A nanobody against a DUF4189 domain-containing protein

The surface covered by this nanobody was built mainly from the target's β-strands, with neighbouring loops and a short stretch of helix, and it offered a mixture of charged side chains, aromatic rings and exposed backbone. The target was a DUF4189 domain-containing protein from Amycolatopsis taiwanensis.

Target sequence: MAYSMSMDAVSASVRPRLESAEMAAINSCRSTGMNNPQYQGDCQGAVWVNNGYAAVAVHRQDNAVTAWGGGWGSSADRASQEAINRCENQGMGSCLIRENWEINPGPGAIGGSWGG

Starting nanobody sequence: QVQLVESGGGLVQAGGSLRLSCAASGSISGILNMGWYRQAPGKQRELVATISSTGSPVYADSVKGRFTISRDNAKNTVYLQMNSLKPEDTAVYYCRHMVLEDGDLVPYWGQGTQVTVSS

Computed backbone of the complex, before any changes:
Amino acid sequence: MAYSMSMDAVSASVRPRLESAEMAAINSCRSTGMNNPQYQGDCQGAVWVNNGYAAVAVHRQDNAVTAWGGGWGSSADRASQEAINRCENQGMGSCLIRENWEINPGPGAIGGSWGG
Amino acid sequence: QVQLVESGGGLVQAGGSLRLSCAASGSISGILNMGWYRQAPGKQRELVATISSTGSPVYADSVKGRFTISRDNAKNTVYLQMNSLKPEDTAVYYCRHMVLEDGDLVPYWGQGTQVTVSS
Repeated sequence: MAYSMSMDAVSASVRPRLESAEMAAINSCRSTGMNNPQYQGDCQGAVWVNNGYAAVAVHRQDNAVTAWGGGWGSSADRASQEAINRCENQGMGSCLIRENWEINPGPGAIGGSWGG
Repeated sequence: QVQLVESGGGLVQAGGSLRLSCAASGSISGILNMGWYRQAPGKQRELVATISSTGSPVYADSVKGRFTISRDNAKNTVYLQMNSLKPEDTAVYYCRHMVLEDGDLVPYWGQGTQVTVSS
């Protein structure tokens, strides 16, 4: 999954290799920004998962995103809680789930957070 | 293309209940999670609840214990049972289906249904 704080945009792609999935998600995020005057070129990798769940959480103030976090896990609840924890650890206030995704859920979930 | 149609919104007194439904039309494969989002005037659209393809729900803290999400995969339909409604639940409610298309996760949105909770 890739995220842009300036656009509040989430993009996700599924590819056989992690580097390809990361780049495809970032490129999809950037395509969303191609005529968006709010876009500041800040699309980046957020979180990846295989055989599991991913989520992004945000803190908003006056409709603007001021913090975000990515999380992953073997369940939607674990992914969501990790995303909230990473977002709230930035110290801006309470975070809410922006979006969550599943990627071939099953035994043996693996993942990582790149940002937030 | 996928078209989503919400139903079940309306006006209800505080403490009351409503059940929202959202059906997808057309031949649809690759639907993953389904969900409900809401937008009150002057606010951003926020997640209310989602349910995974395996039936695992996620709820916003503000609705936990009051709202229940469910899905019927045979009908490509998601439901939201809303109990103990409060005036702050007043919003346009949107359904969303997440679909895997050519290696990308693509969200499809309904047109929205108004829910108004009077005090």

All structures and outcomes here were computed, so the verdicts reflect predicted interface quality and not measured affinity. Residues are numbered sequentially along each chain, without an antibody numbering scheme.

In the starting model, the nanobody's CDR1 and CDR2 met target Asn100 and Glu102, and CDR2 also reached target Tyr53 and Ala76. Binder Tyr37 and Arg96 engaged target Glu99, while the far end of CDR3 ran alongside target Ala12 to Arg15. Each mutant was made from, and compared with, the current lead, meaning the best nanobody up to that point.

1. Arg96Leu was predicted to bind far more weakly than the starting design. This CDR3 arginine had formed a salt bridge with target Glu99, and with leucine the nanobody could not be placed reliably. A shorter, nonpolar side chain presumably left the carboxylate in the interface without a countercharge.

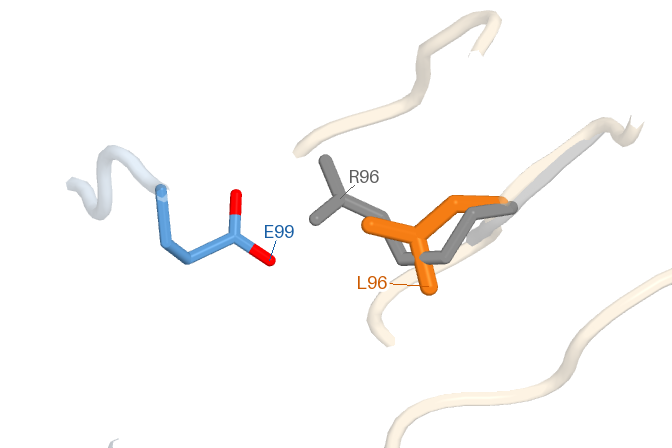
Arg96Leu overlaid on the earlier pose, with the old side chain in gray, the new one in orange and target Glu99 in blue. The close-ups each come from a single predicted structure, whose polar contacts are dashed; the description keeps to bonds found in a majority of the models.

2. Thr50His underperformed the starting design badly in silico. The threonine, in CDR2, had hydrogen-bonded to target Asn100, whereas the mutant gave no trustworthy complex. Histidine can also form hydrogen bonds, so the likelier difficulty was fitting its ring against the target strand.

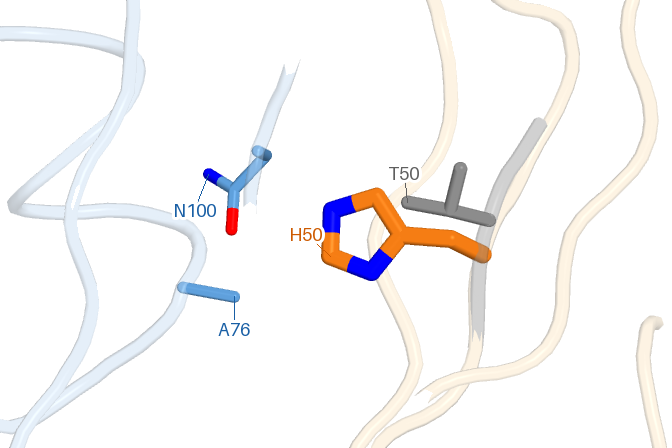
Thr50His beside target Ala76 and Asn100.

3. Ser56Asp/Val58Leu was predicted to bind more tightly and became the current lead. In CDR2, Ser56 had only grazed target Tyr53, but aspartate packed against it, hydrogen-bonded to it and made another hydrogen bond to the backbone of target Ala76. Leucine kept valine's contact with Ala76 and extended to target Ser80 and Asn100, while binder Ser52 gained a hydrogen bond to Tyr53. Both longer side chains seemed to close gaps near the target helix, although their contributions could not be separated.

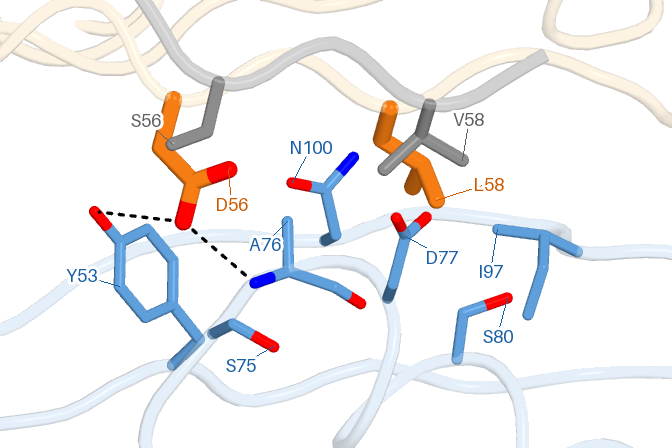
Ser56Asp/Val58Leu with target Tyr53, Ala76, Ser80, Asn100 and their neighbours.

4. With Ser52Trp, predicted binding was much weaker than for the new lead. The CDR2 serine had sat against target Tyr53 and hydrogen-bonded to it, and no dependable binding mode emerged for tryptophan. The indole was probably too large for a position so close to the target surface.

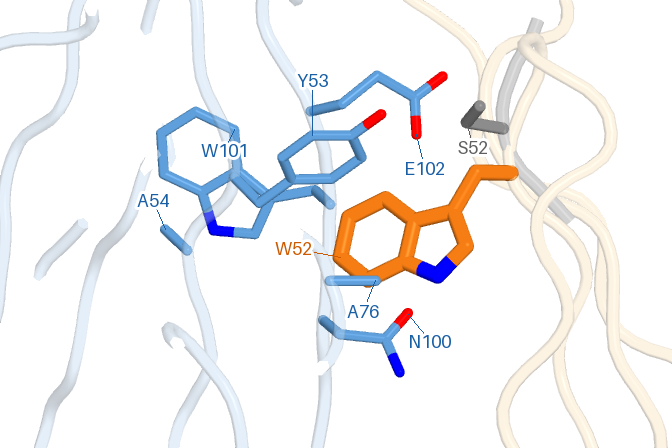
Ser52Trp among target Tyr53, Ala76, Asn100, Trp101 and Glu102.

5. Leu32His/Thr50Lys was far inferior by the score. Leu32 in CDR1 had made only glancing contact with target Glu102, while binder Thr50 had both packed against and hydrogen-bonded to target Asn100. The mutant's placement was too uncertain to read new contacts. Crowding by lysine would agree with the histidine result at position 50, but the change at 32 may have contributed.

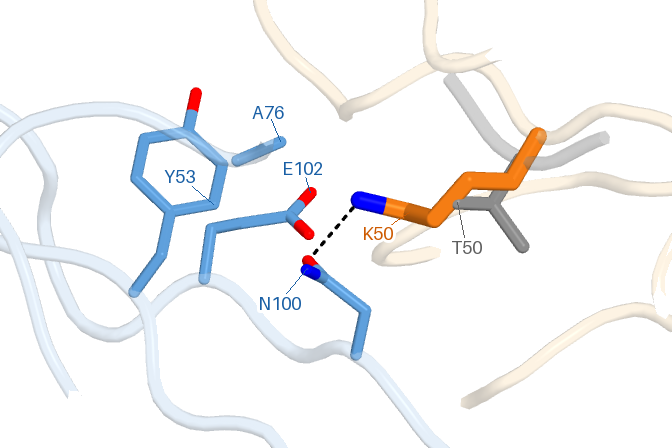
The Thr50Lys change near target Tyr53, Ala76, Asn100 and Glu102.

6. Thr50Asp was predicted to impair binding severely. Where threonine had rested on target Asn100, aspartate left the complex without a convincing arrangement. Because the two are similar in size, bulk alone could not explain the sensitivity of this position. Burying a charge was probably costly too, which suggested a preference for a small, neutral residue.

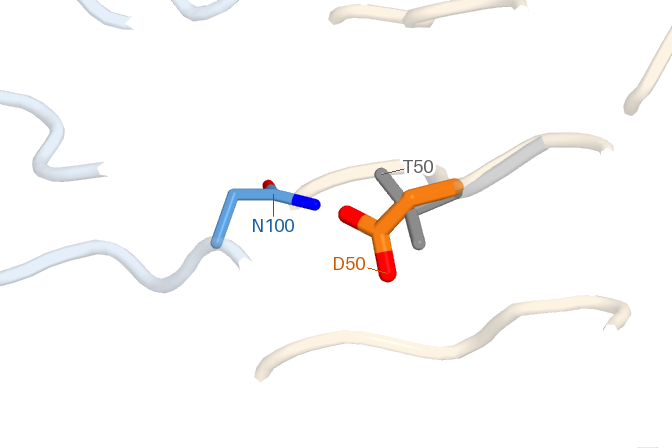
Thr50Asp superimposed on the earlier pose, next to target Asn100.

7. Asp56Phe greatly underperformed the current lead in silico. Phenylalanine scarcely reached target Tyr53 and gave up the aspartate's hydrogen bonds to that residue and to the Ala76 backbone. Binder Leu58 also came away from target Ala76 and Ser80. New hydrogen bonds from framework Gln44 to target Arg60 and the Asn63 backbone did not compensate, nor did packing of binder Met98 on target Trp101. The aspartate's polar contacts thus appeared to hold this part of CDR2 against the helix.

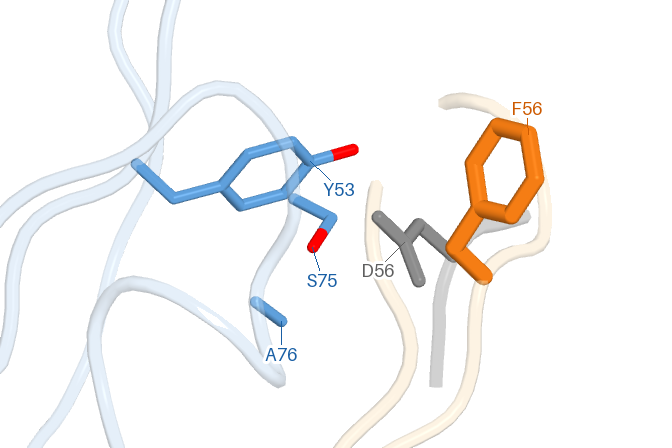
Asp56Phe with target Tyr53, Ser75 and Ala76.

8. For Asp56Pro/Leu100Phe, predicted binding was far weaker. Binder Asp56 had linked target Tyr53 and Ala76, and Leu100 in CDR3 had leaned on target Val14, but the mutant could not be positioned with any assurance. Proline lacks the carboxylate and restricts the backbone, which could account for the result, though the phenylalanine was not tested alone.

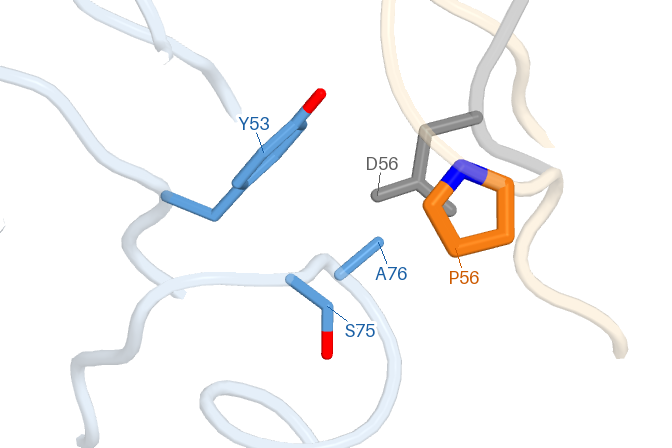
The Asp56Pro change laid onto the earlier pose, with target Tyr53, Ser75 and Ala76.

9. Leu32Lys outperformed the current lead in silico and was carried forward. Lysine packed against target Glu102, which leucine had merely brushed. The backbone of neighbouring binder Asn33 gained a hydrogen bond to Glu102, although Asn33 lost its bond to the target Asn100 backbone, and binder Met98 settled against target Trp101. A flexible, positive side chain plausibly suited this acidic neighbour better, even though no salt bridge was seen.

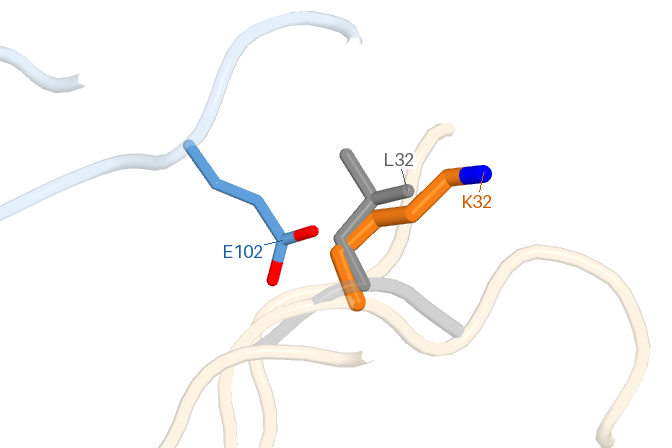
Leu32Lys next to target Glu102.

10. Met98Val was predicted to improve binding, and this mutant took over as the current lead. The CDR3 methionine had touched target Glu99 and Trp101, whereas valine touched only Trp101. Binder Asn33 now packed on that tryptophan too, and exchanged its hydrogen bond to the target Asn100 side chain for bonds to the backbone of Asn100 and Glu102. Binder Thr50 lost its contacts with Asn100, so its hydrogen bond was apparently dispensable. The compact valine may have let CDR1 sit better along the target strand.

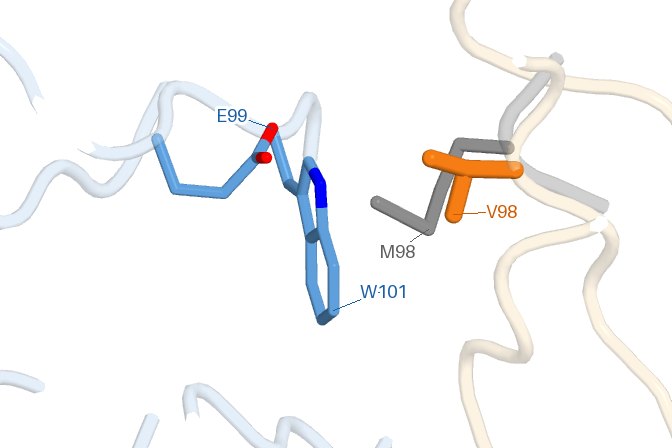
Met98Val beside target Glu99 and Trp101.

11. Thr54Tyr left predicted binding about the same and was not kept. The CDR2 threonine had hydrogen-bonded to target Tyr53, while the new ring lay against target Pro105 instead. Either the packing offset the lost bond or neither contact mattered much.

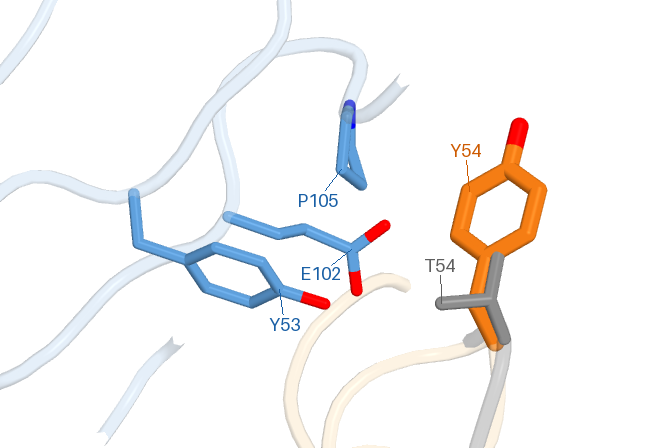
Thr54Tyr with target Tyr53, Glu102 and Pro105.

12. Asp104Asn was comparable by the score, so the current lead stood. The CDR3 aspartate had made a hydrogen bond to target Ser13 and a salt bridge with target Arg15, and the neutral amide retained only the former. This ion pair seemed to contribute little, as often happens when water competes for both charges.

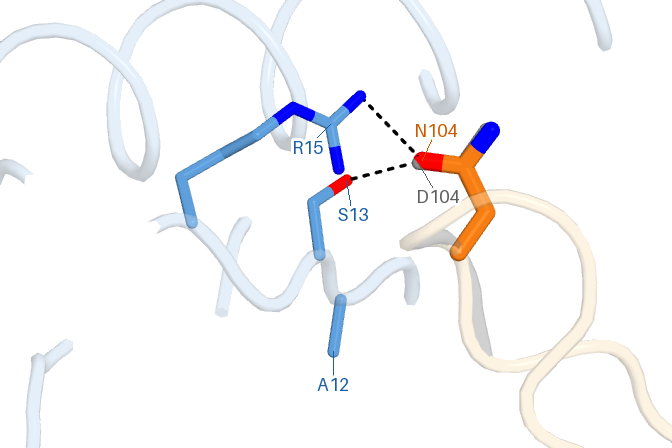
Asp104Asn near target Ala12, Ser13 and Arg15.

13. Ser53Ile/Leu105Pro was predicted to bind much more weakly. Binder Ser53 had hydrogen-bonded to target Glu102 through both backbone and side chain. Leu105 in CDR3 had paired its backbone with that of target Ala12 and packed against Ala12 and target Trp101. No credible complex was obtained for the mutant. Isoleucine has no hydroxyl and proline no amide hydrogen, so either change could have removed an important donor.

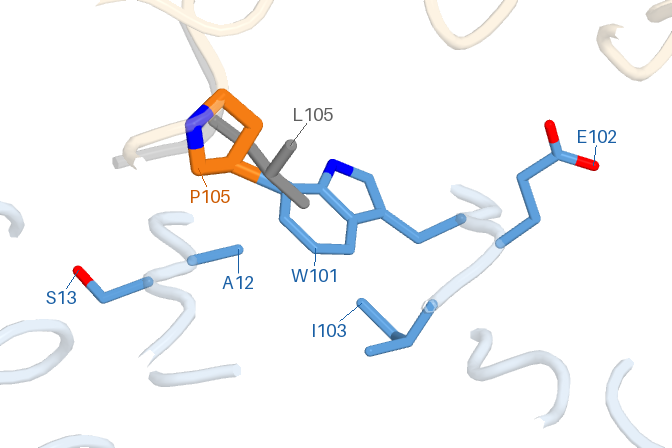
The Leu105Pro change with target Ala12, Ser13, Trp101 and nearby residues.

14. Thr54Ala performed about as well as the current lead in silico and was not adopted. Alanine lost the hydrogen bond to target Tyr53 and stayed in only faint contact with it. Together with the tyrosine mutant, this suggested that the side chain at binder position 54 carried little of the interface.

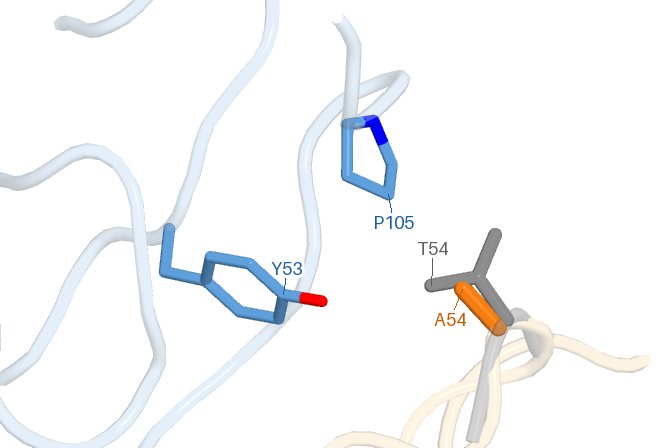
Thr54Ala beside target Tyr53 and Pro105.

15. Predicted binding was far weaker for Asn33Lys/Gly103Thr. Binder Asn33 had hydrogen-bonded to the target backbone at Asn100 and Glu102 and packed on Trp101, while the backbone of Gly103 in CDR3 had bonded to target Val14 and Arg15. The mutant's binding geometry remained unresolved. Lysine cannot reproduce an amide's pairing of donor and acceptor, and threonine may have resisted a loop shape available to glycine, but the blame could not be divided.

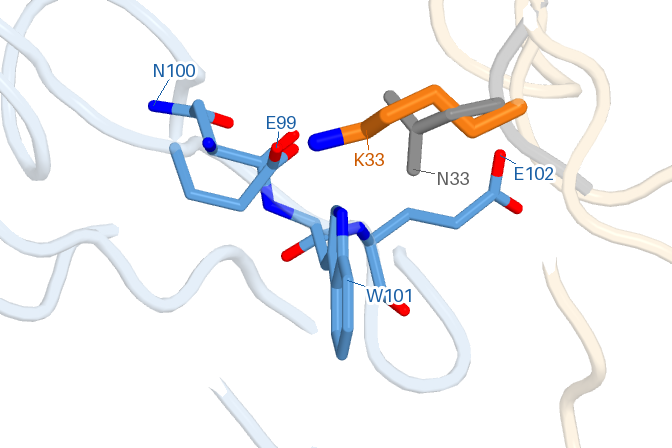
The Asn33Lys change overlaid on the earlier pose, along target Glu99 to Glu102.

16. Asp104Leu made no appreciable difference to predicted binding, and the aspartate stayed. Leucine replaced the polar bonds to target Ser13 and Arg15 with packing against target Ser13 and Ala24. Binder Leu105 gained contact with target Val14, and binder Asn33 lost its bond to the target Asn100 backbone. As with asparagine, the charge at position 104 appeared optional.

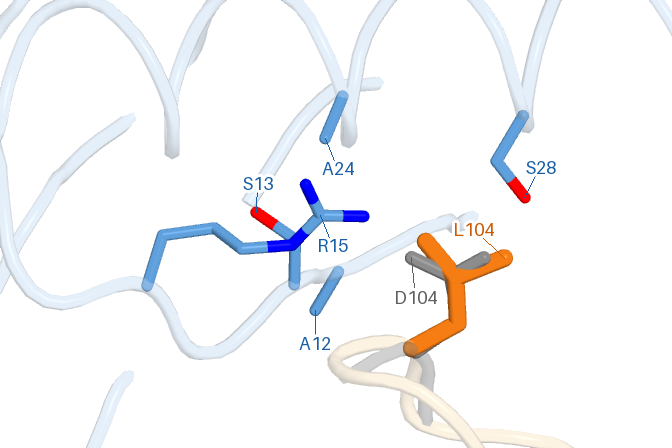
Asp104Leu among target Ala12, Ser13, Arg15, Ala24 and Ser28.

17. Ser52Phe was inferior to the current lead by the score. The ring kept serine's packing on target Tyr53 and Glu102 and added target Ala76 and Asn100, but could not hydrogen-bond to Tyr53. Binder Thr54 traded its own bond to Tyr53 for contact with target Pro105, the binder Asn33 backbone lost its bond to Glu102, and framework Leu47 left target Ile97. Extra bulk seemed to displace the surrounding contacts, consistent with the heavier penalty for tryptophan.

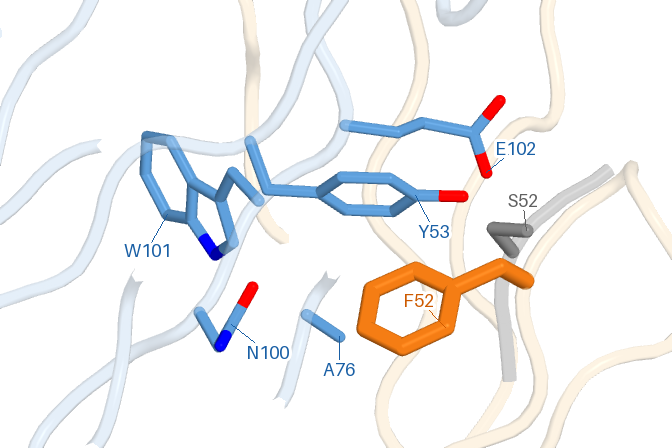
Ser52Phe with target Tyr53, Ala76, Asn100, Trp101 and Glu102.

18. Ser53Asp/Leu58Pro was predicted to impair binding greatly. Aspartate kept the backbone hydrogen bond to target Glu102 but put a negative charge beside it in place of serine's hydroxyl. Proline touched only target Ala76, where leucine had also covered Asp77, Ser80, Ile97 and Asn100. Binder Lys32 and Asn33 lost contacts with the target strand, and new hydrogen bonds from binder Gln44, Thr54 and Gly55 did not make up the deficit. Charge repulsion and lost packing were both plausible causes.

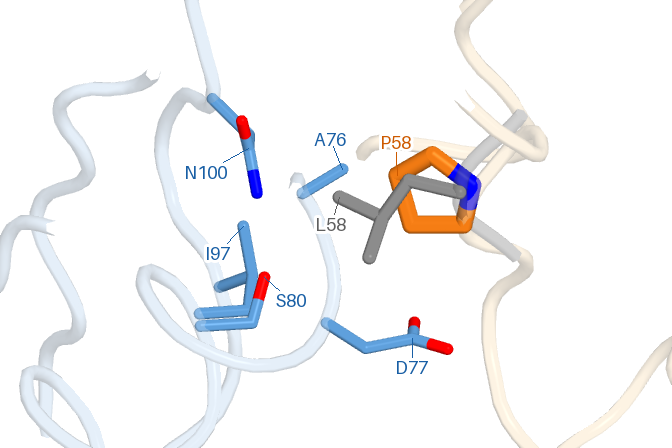
The Leu58Pro change with target Ala76, Asp77, Ser80, Ile97 and Asn100.

The best design overall was mutant 10, which carried Leu32Lys/Ser56Asp/Val58Leu/Met98Val. It was predicted to bind far more tightly than the starting nanobody, and its interface was modelled with confidence.

Final sequence: QVQLVESGGGLVQAGGSLRLSCAASGSISGIKNMGWYRQAPGKQRELVATISSTGDPLYADSVKGRFTISRDNAKNTVYLQMNSLKPEDTAVYYCRHVVLEDGDLVPYWGQGTQVTVSS

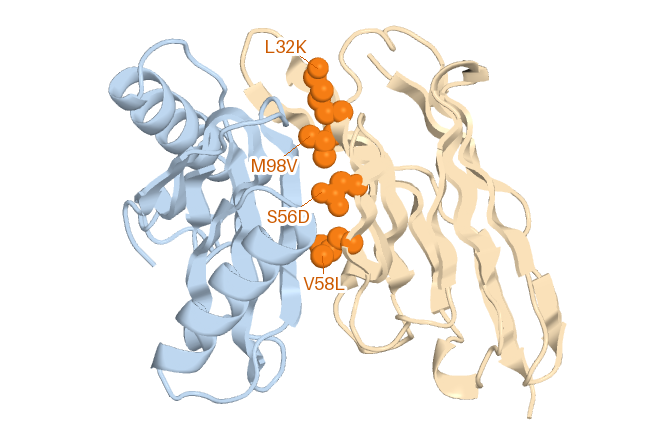
The final complex, with the target in pale blue, the nanobody in pale orange and the side chains changed by Leu32Lys/Ser56Asp/Val58Leu/Met98Val as orange spheres.

The predictions favored a binder that fitted closely along the target strand from Ile97 to Glu102. Target Glu99 called for a positive partner, supplied by binder Arg96 and supported by a hydrogen bond from Tyr37. Target Trp101 suited a compact hydrophobic residue at binder position 98, and target Glu102 suited lysine at 32. Binder Asn33 and Ser53 hydrogen-bonded to this strand, and binder Gly103 and Leu105 paired with the target backbone at Val14 and Ala12, although these residues were changed only in double mutants.

Around target Tyr53 and the helix, the models preferred small, neutral residues at binder positions 50 and 52, a hydrogen-bond acceptor such as aspartate at 56, and leucine's aliphatic reach at 58. Positions 54 and 104 tolerated every replacement tried, without predicted gain. The predictions argued against removing the charge at 96, adding bulk or charge at 50, and placing aromatic rings at 52 or 56. With less certainty, because the changes came in pairs, they also disfavored an acid facing target Glu102 and proline at binder positions 56, 58 or 105.